The target is a bacterial DUF736 domain-containing protein: MATIGTFTSTENGFTGSIRTLALNVKARISRVENPSDKGPQFRVYAGSVELGAAWQKTSEQGRDYLSVKLDDPSFPAPIYATLAEVEGEDGLQLIWSRPNRD

The starting binder is an antibody Fv: VH: EVQLVQSGAEVKKPGSSVKVSCKASGYSFSNAAISWVRQAPGQGLEWMGEISILFNTTYYAQKFQGRVTITADESTSTAYMELSSLRSEDTAVYYCARRRVGDDNRFYWGQGTLVTVSS VL: NFMLTQPHSVSESPGKTVTISCTRSSGSIKIQGVQWYQQRPGSAPTTVIYRHDNRSSGVPDRFSGSIDSSSNSASLTISGLKTEDEADYYCQSINKFRFIYVFGGGTKLTVL

This is the structural model for those sequences.
Amino acid sequence: MATIGTFTSTENGFTGSIRTLALNVKARISRVENPSDKGPQFRVYAGSVELGAAWQKTSEQGRDYLSVKLDDPSFPAPIYATLAEVEGEDGLQLIWSRPNRD
Amino acid sequence: EVQLVQSGAEVKKPGSSVKVSCKASGYSFSNAAISWVRQAPGQGLEWMGEISILFNTTYYAQKFQGRVTITADESTSTAYMELSSLRSEDTAVYYCARRRVGDDNRFYWGQGTLVTVSS
Amino acid sequence: NFMLTQPHSVSESPGKTVTISCTRSSGSIKIQGVQWYQQRPGSAPTTVIYRHDNRSSGVPDRFSGSIDSSSNSASLTISGLKTEDEADYYCQSINKFRFIYVFGGGTKLTVL
Repeated sequence: MATIGTFTSTENGFTGSIRTLALNVKARISRVENPSDKGPQFRVYAGSVELGAAWQKTSEQGRDYLSVKLDDPSFPAPIYATLAEVEGEDGLQLIWSRPNRD
Repeated sequence: EVQLVQSGAEVKKPGSSVKVSCKASGYSFSNAAISWVRQAPGQGLEWMGEISILFNTTYYAQKFQGRVTITADESTSTAYMELSSLRSEDTAVYYCARRRVGDDNRFYWGQGTLVTVSS
Repeated sequence: NFMLTQPHSVSESPGKTVTISCTRSSGSIKIQGVQWYQQRPGSAPTTVIYRHDNRSSGVPDRFSGSIDSSSNSASLTISGLKTEDEADYYCQSINKFRFIYVFGGGTKLTVL
């Protein structure tokens, strides 16, 4: 797992940056209008480009976080990450994890 | 100047519903978020839910999920809170409160609406 | 969800300084934000502090807010206490993942 971004909260969601070897973008995570029961509560943007979506989740310990999926035609595979509060960090951390087959 | 004016006091019987209105003036309603907060006699403030007009999305405190419905009418700049299946413990003053995103973040409270639930 | 814990009451003499604490049980109070409201008997609440340390318009500068990240708490400090400061004070915070607000239990300030 690796931290690939940092975000701060805004009124309508979150704003921050995503940095990997292939990505270096400013990003916004914005509320979805009229979210459906199974659909994402947030969408992820770089400028006007939609990079992905996020779902609100709660861990077994009761901590709320966002499950983030980033996907773009330029990516060889989707990027899966968690946006969460991390002890000792000032902002929210976007933590990359490689998807499991299980 | 922003003003929130709420509907008048109500006396209700257990098992019935109440619908409280909150009319906003002096400010754009489309950018508003309207929260509903209640206060039982001698008790603290309790957040019930909020409607974001801009995103047409409503959020509820878990305690009230299934009993409260929050709506808004942009044409009249009015938000509504309806609480169903009333019980005596729902006797409280009900406040609406508004804020504007991207401003000095001032919060404006309505005058409150007393709802008395008695058998 | 989370809770905000405040002392039930505080008292102090005119001219002195009082501090009211507000501790958040889970999630960062600094990241999520905190507001402070004053409520006098028979009146609607009014905002005194927003975004942890910003005074609302018209609030005297003897009111101040602060955050202690290590204890995950906020404080409302009132210096130069006046009898008109006697009121109930509530902190409030948000869960921005769910857009859920929570109030603290409130603190009754008595100015003796």

The site combines a strand surface, including Ser9, Phe14, Arg31, Gln56, Thr58, Asp64, Tyr65, Leu66 and Leu92, with loops carrying Glu11 and Asn12 and the acidic stretch from Glu85 to Gly91. Binder residues are marked HC (heavy chain) or LC (light chain), and unmarked residues belong to the target. Numbering runs sequentially along each chain rather than following an antibody scheme. Every structure and effect described here is predicted, and none rests on a binding measurement.

The first mutant is HC T57Y + HC R99Y + LC S28N + LC I31F. In the starting design, HC Thr57 rests on Pro35, HC Arg99 forms a salt bridge with Glu11, and LC Ser28 has a backbone hydrogen bond to Glu85. LC Ile31 has one to Ser9 and lies against Glu85, Gly91 and Leu92. The mutant underperforms the start in silico. HC Tyr57 meets Arg31 and the new LC residues keep similar neighbours, but HC Tyr99 finds no partner and LC Gln32 loses its hydrogen bond to Glu85. Giving up polar contacts to these glutamates is a plausible cost.

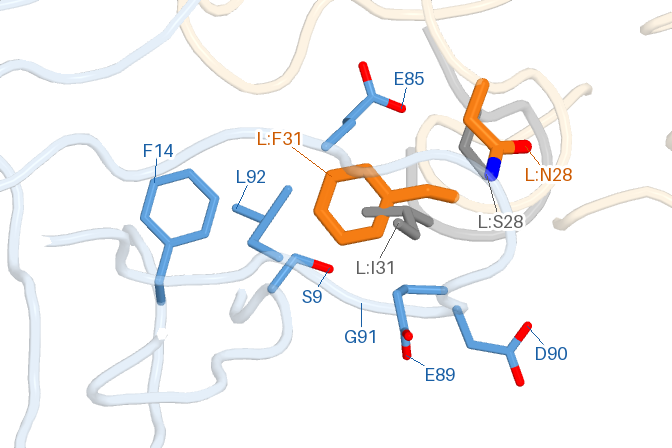
LC I31F + LC S28N near Ser9, Glu85, Gly91 and Leu92, with old side chains in gray, new ones in orange and target residues in blue. These views use one predicted model apiece and draw its polar contacts as dashes; a bond that most other predictions lack is treated as absent in the text.

Next comes HC N56H + HC V101H + LC K30S + LC N95Y. HC Asn56 hydrogen-bonds to Asn34, HC Val101 grazes Glu11, LC Lys30 pairs with Asp90, and LC Asn95 hydrogen-bonds to Asp64. In silico, this set underperforms the start by a wide margin. No reliable pose emerges, so the new contacts cannot be read, though replacing several polar partners at once may be the trouble.

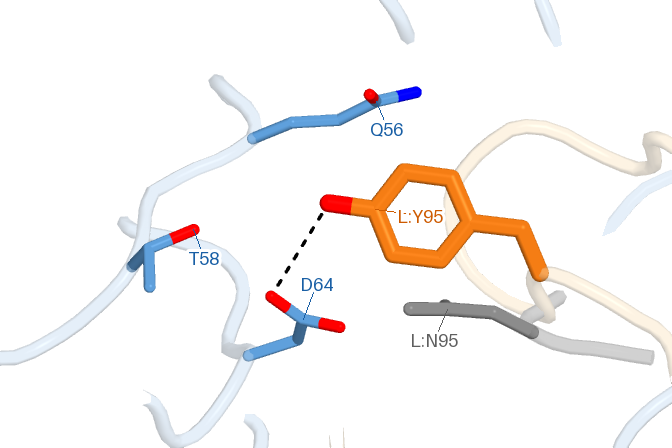
LC N95Y beside Gln56, Thr58 and Asp64.

HC Y59E + LC G27H + LC N95Y + LC F97W again replaces that partner of Asp64. HC Tyr59 leans on Arg31 and hydrogen-bonds to it, LC Gly27 skims Glu85, and LC Phe97, in CDR-L3, sits among Phe14, Asp64, Tyr65, Leu66 and Leu92. The mutant heavily underperforms the start and cannot be placed with confidence. Larger rings might crowd CDR-L3, but no swap can be singled out.

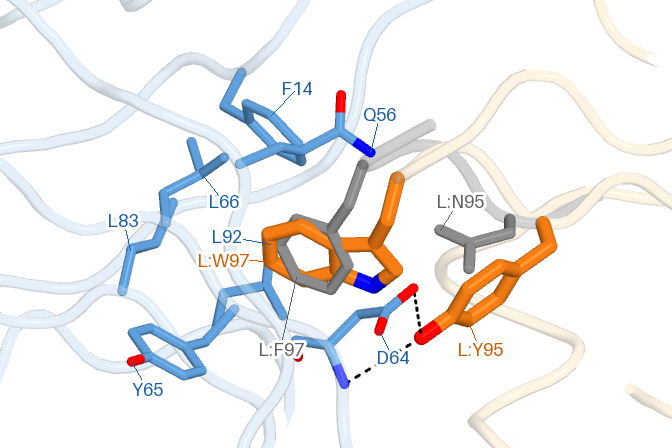
LC F97W + LC N95Y with Phe14, Asp64, Tyr65, Leu66 and Leu92.

In HC F55W + LC I31P + LC F97L + LC R98E, the isoleucine and phenylalanine already described change along with HC Phe55, which contacts Asn12 and Arg31, and LC Arg98, which lies along Gln56, hydrogen-bonds to Thr58 and salt-bridges Asp64. The result underperforms the start badly in silico, with no trustworthy pose. Proline could distort CDR-L1, and glutamate could be repelled by Asp64.

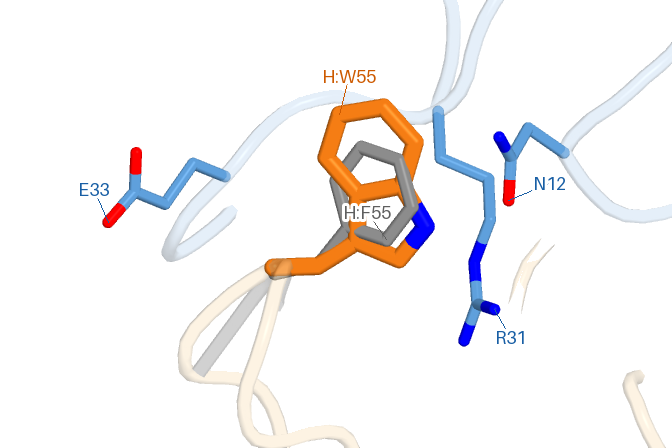
HC F55W near Asn12, Arg31 and Glu33, with the mutant laid onto the earlier design's pose.

LC S28R + LC I31L + LC F97L + LC F99Y alters the residues facing Glu85, the ring beside Phe14, and LC Phe99, which lies against Arg31 and Phe42. This mutant also greatly underperforms the start, and its placement is uncertain. Most of the swaps look conservative, but leucine may fill the space around Phe14 less well than a flat aromatic ring does.

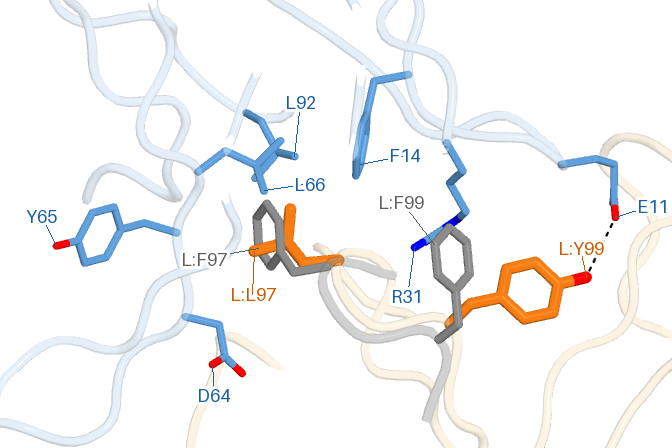
LC F97L + LC F99Y with Glu11, Phe14, Arg31, Leu66 and Leu92.

HC N56L + LC G27A + LC F97W + LC F99R revisits the partner of Asn34, the glycine near Glu85 and both CDR-L3 phenylalanines. It underperforms the start in silico. LC Trp97 keeps the old contacts, reaches Leu83 and Ala84 and adds a backbone hydrogen bond to Arg31, so tryptophan can apparently fit. LC Ala27 still only brushes Glu85. However, HC Leu56 loses Asn34, and LC Arg99 sits close to Arg31, where repulsion between positive charges is a likely penalty.

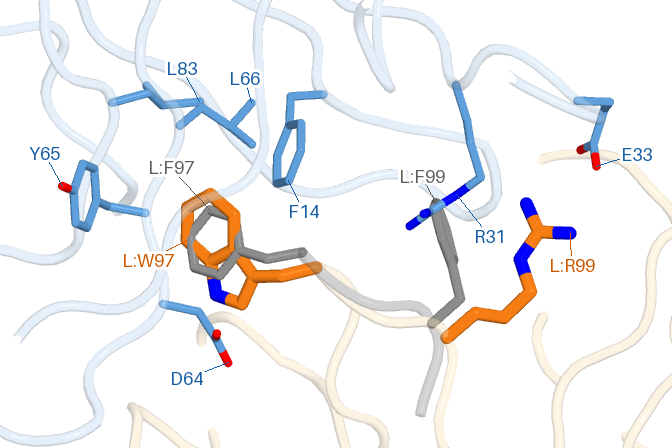
LC F97W + LC F99R with Phe14, Arg31, Leu66 and Leu83.

Still working from the start, we have HC F55Y + LC K30R + LC K96H + LC Y101W. HC Phe55 touches Asn12 and Arg31, LC Lys30 pairs with Asp90, LC Lys96 rests on and hydrogen-bonds to Ser9, and LC Tyr101 has no stable contact. This mutant outperforms the start in silico, and all four swaps are kept as the best design so far. HC Tyr55 now lies against Glu11 and Asn12. LC Arg30 keeps the salt bridge and adds a hydrogen bond to the Glu89 backbone. LC His96 retains Ser9 while gaining Phe14 and a backbone hydrogen bond to Arg31, and LC Trp101 stays out of steady contact. Together the gains seem to outweigh the lost contacts with Asn34 and Pro35 and the lost bond from LC Ile31 to Ser9.

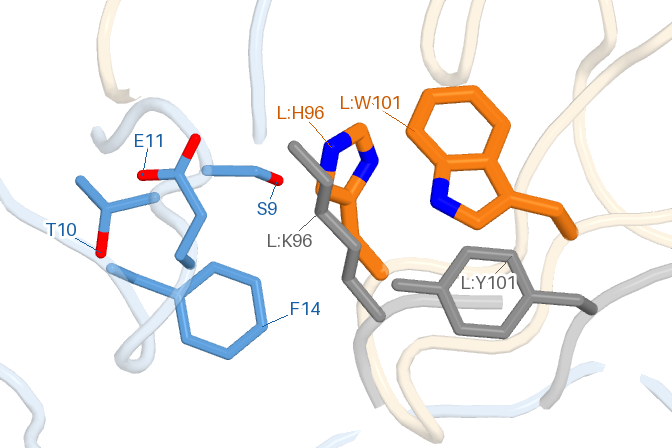
LC K96H + LC Y101W with Ser9, Thr10, Glu11 and Phe14.

On that background comes HC Y55E + HC V101P + LC R30K + LC I31T. Both old HC residues contact Glu11, while LC Arg30 and LC Ile31 face the loop from Glu85 onward. The mutant severely underperforms the best design so far and gives no dependable pose. Lysine at LC 30 was compatible with docking at the start, so likelier suspects are a glutamate near Glu11, a proline in CDR-H3 and the smaller, more polar LC Thr31.

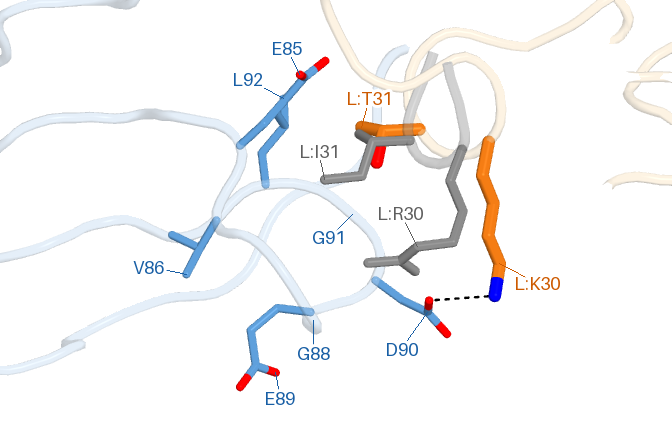
LC I31T + LC R30K beside Glu85, Glu89, Asp90, Gly91 and Leu92.

HC V101L alone lengthens a side chain that rests on Glu11. It performs about the same in silico and is not kept. Leucine touches the same glutamate, so the extra carbon appears to add little.

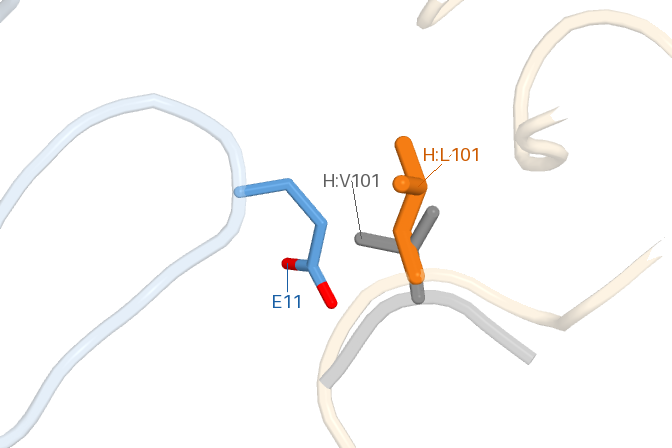
HC V101L next to Glu11.

HC T57S removes a methyl group from a residue that now just grazes Asn12. The computed outcome is essentially unchanged, and threonine stays. Serine makes no lasting contact, which suggests that this light touch matters little.

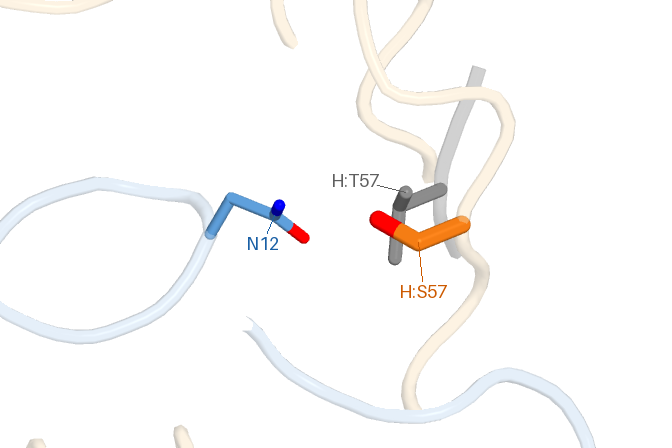
HC T57S near Asn12.

HC L54K puts a charge on a CDR-H2 position with no steady target contact. In silico it outperforms the best design so far and is carried forward. The lysine has no steady partner either, and LC Ile31 loses touch with Gly91, so the contacts do not explain the gain. Longer-range attraction to the site's acidic residues is one possibility.

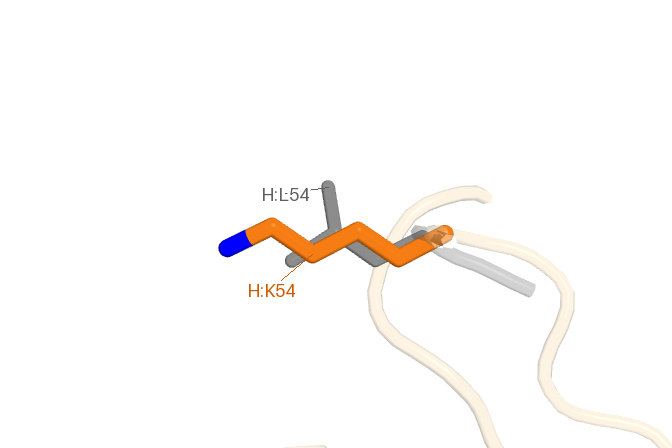
HC L54K, with no target residue near enough to draw.

The next mutant is HC S52N + HC V101L + LC N54E + LC F99M. HC Ser52 barely reaches Glu11, HC Val101 and, by now, LC Phe99 rest against it, and LC Asn54 has no stable contact. The combination outperforms in silico, becoming the best design so far with all four swaps. HC Asn52 hydrogen-bonds to Glu11, although HC Tyr59 loses a bond to that residue's backbone. HC Leu101 stays against Glu11, LC Met99 only brushes Glu11 and Arg31, LC Glu54 has no partner, and LC Ile31 regains Gly91. Since HC V101L was neutral alone, the longer reach of the asparagine amide is an attractive explanation, but no mutant isolates it.

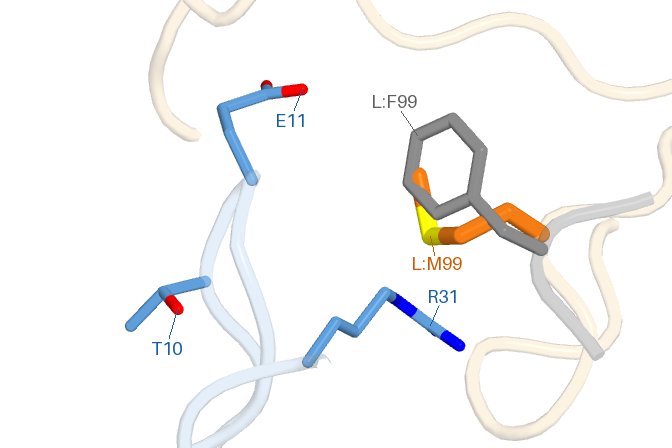
LC F99M with Thr10, Glu11 and Arg31.

LC N95I exchanges the amide that hydrogen-bonds to Asp64 for a branched hydrocarbon. This single swap underperforms the best design so far by a large margin. Isoleucine still touches Asp64 but cannot bond to it, and LC Arg98 loses both its hydrogen bond to Thr58 and its packing against Asp64. Covering a carboxylate without supplying a donor is probably costly. The same asparagine was missing from both LC N95Y mutants, which may have contributed to their results.

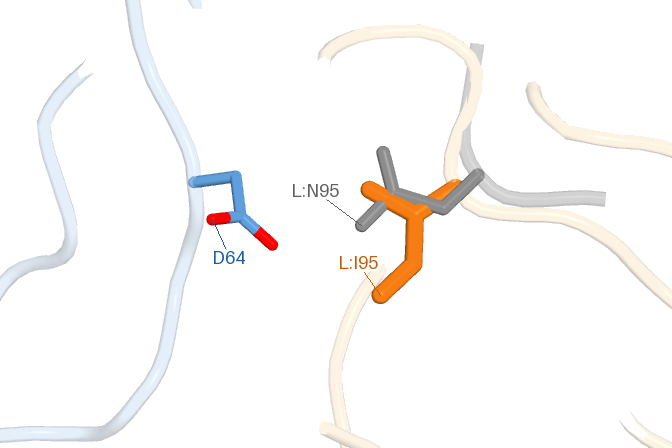
LC N95I beside Asp64.

HC A32S adds a hydroxyl to a CDR-H1 residue that makes no consistent contact. The mutant comes out level in silico and is set aside. Serine finds no partner either, presumably leaving the interface as it was.

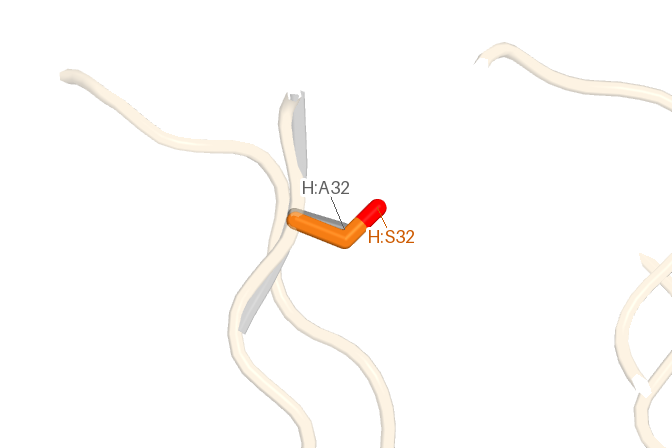
HC A32S, with no target residue within drawing distance.

LC R98T shortens the side chain that lies along Gln56, bonds to Thr58 and salt-bridges Asp64. It roughly matches the best design so far, which keeps its arginine. Threonine only skims Gln56 and Asp64, so the arginine's interactions seem worth less than they look. That also points to the change at LC 95 itself, more than the disturbed arginine, as the cost of LC N95I.

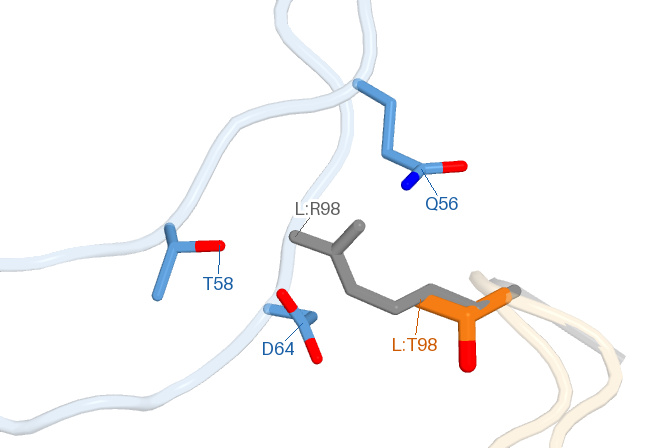
LC R98T with Gln56, Thr58 and Asp64.

LC H52N changes a CDR-L2 residue with no regular partner on the target. In silico there is no appreciable difference, and histidine is retained. Asparagine is equally unengaged, as expected for a position outside the contact surface.

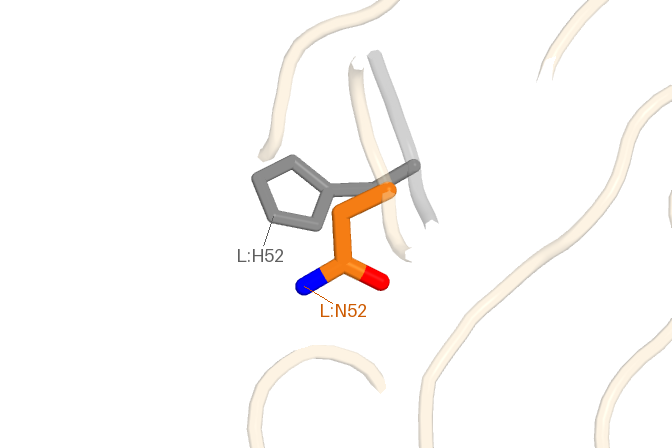
LC H52N, with no target residue close enough to show.

HC N52Y + LC G27T + LC F97A + LC R98E replaces the amide bonded to Glu11, a glycine grazing Arg63 and Glu85, the ring among Phe14, Leu66 and Leu92, and the arginine at Asp64. The mutant falls far short, underperforming the best design so far with no credible pose. Alanine would leave the hydrophobic patch largely uncovered. And although threonine is tolerated at LC 98, a negative charge beside Asp64 may not be.

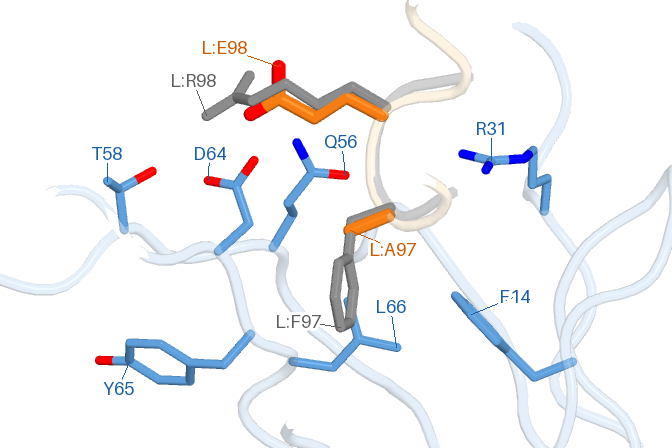
LC F97A + LC R98E with Phe14, Thr58, Asp64 and Leu66, the mutant laid onto the earlier design's pose.

HC N52G + HC L101H + HC G102N + LC I31R changes the surroundings of Glu11, which has a hydrogen bond with HC Asn52, packing from HC Leu101 and a backbone hydrogen bond with HC Gly102. LC Ile31 lies on Glu85 and Gly91. This mutant strongly underperforms in silico, and its docking is unresolved. The swaps may dismantle the cradle around Glu11, or arginine may fit poorly at LC 31 despite the nearby acids.

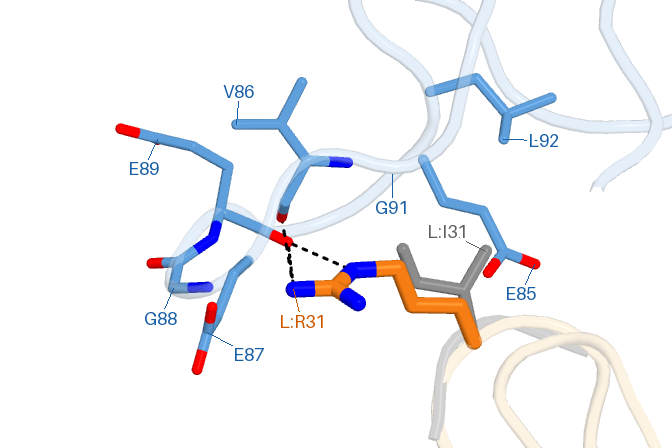
LC I31R with Glu85, Glu87, Glu89, Gly91 and Leu92.

The best design overall carries HC S52N + HC L54K + HC F55Y + HC V101L + LC K30R + LC N54E + LC K96H + LC F99M + LC Y101W. It far outperforms the start in silico, and its interface is predicted with confidence.

Its sequence is: VH: EVQLVQSGAEVKKPGSSVKVSCKASGYSFSNAAISWVRQAPGQGLEWMGEINIKYNTTYYAQKFQGRVTITADESTSTAYMELSSLRSEDTAVYYCARRRLGDDNRFYWGQGTLVTVSS VL: NFMLTQPHSVSESPGKTVTISCTRSSGSIRIQGVQWYQQRPGSAPTTVIYRHDERSSGVPDRFSGSIDSSSNSASLTISGLKTEDEADYYCQSINHFRMIWVFGGGTKLTVL

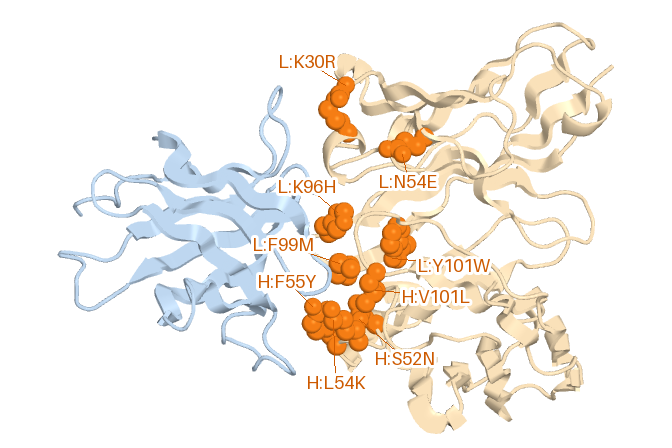
The whole final complex, with the target in pale blue, the binder in pale orange and side chains that differ from the start as orange spheres.

For this target, the predictions favor a CDR-L3 seated on the strands. That means an aromatic LC Phe97 against Phe14, Tyr65, Leu66 and Leu92, LC His96 beside Ser9, and a small hydrogen-bonding side chain, LC Asn95, at Asp64. The asparagine is the most directly supported, since the other two changed only in combinations. The predictions also favor surrounding Glu11 with the charge of HC Arg99, hydrogen bonds from HC Asn52 and the HC Gly102 backbone, and packing from HC Tyr55 and a valine or leucine at HC 101. HC Tyr59 holds Arg31, while LC Ser28, LC Gln32 and the hydrophobic LC Ile31 meet Glu85. Lysine is preferred to leucine at HC 54 even without a steady contact.

HC 32, HC 57, LC 52 and LC 98 each tolerate the small polar replacement tried alone. The clearest thing to avoid is a hydrophobic residue at LC 95. With less certainty, because the swaps came in groups, the predictions also disfavor shrinking LC Phe97, replacing LC Ile31, putting proline in the contact loops, and placing a negative charge near Glu11 or Asp64 or a positive one near Arg31.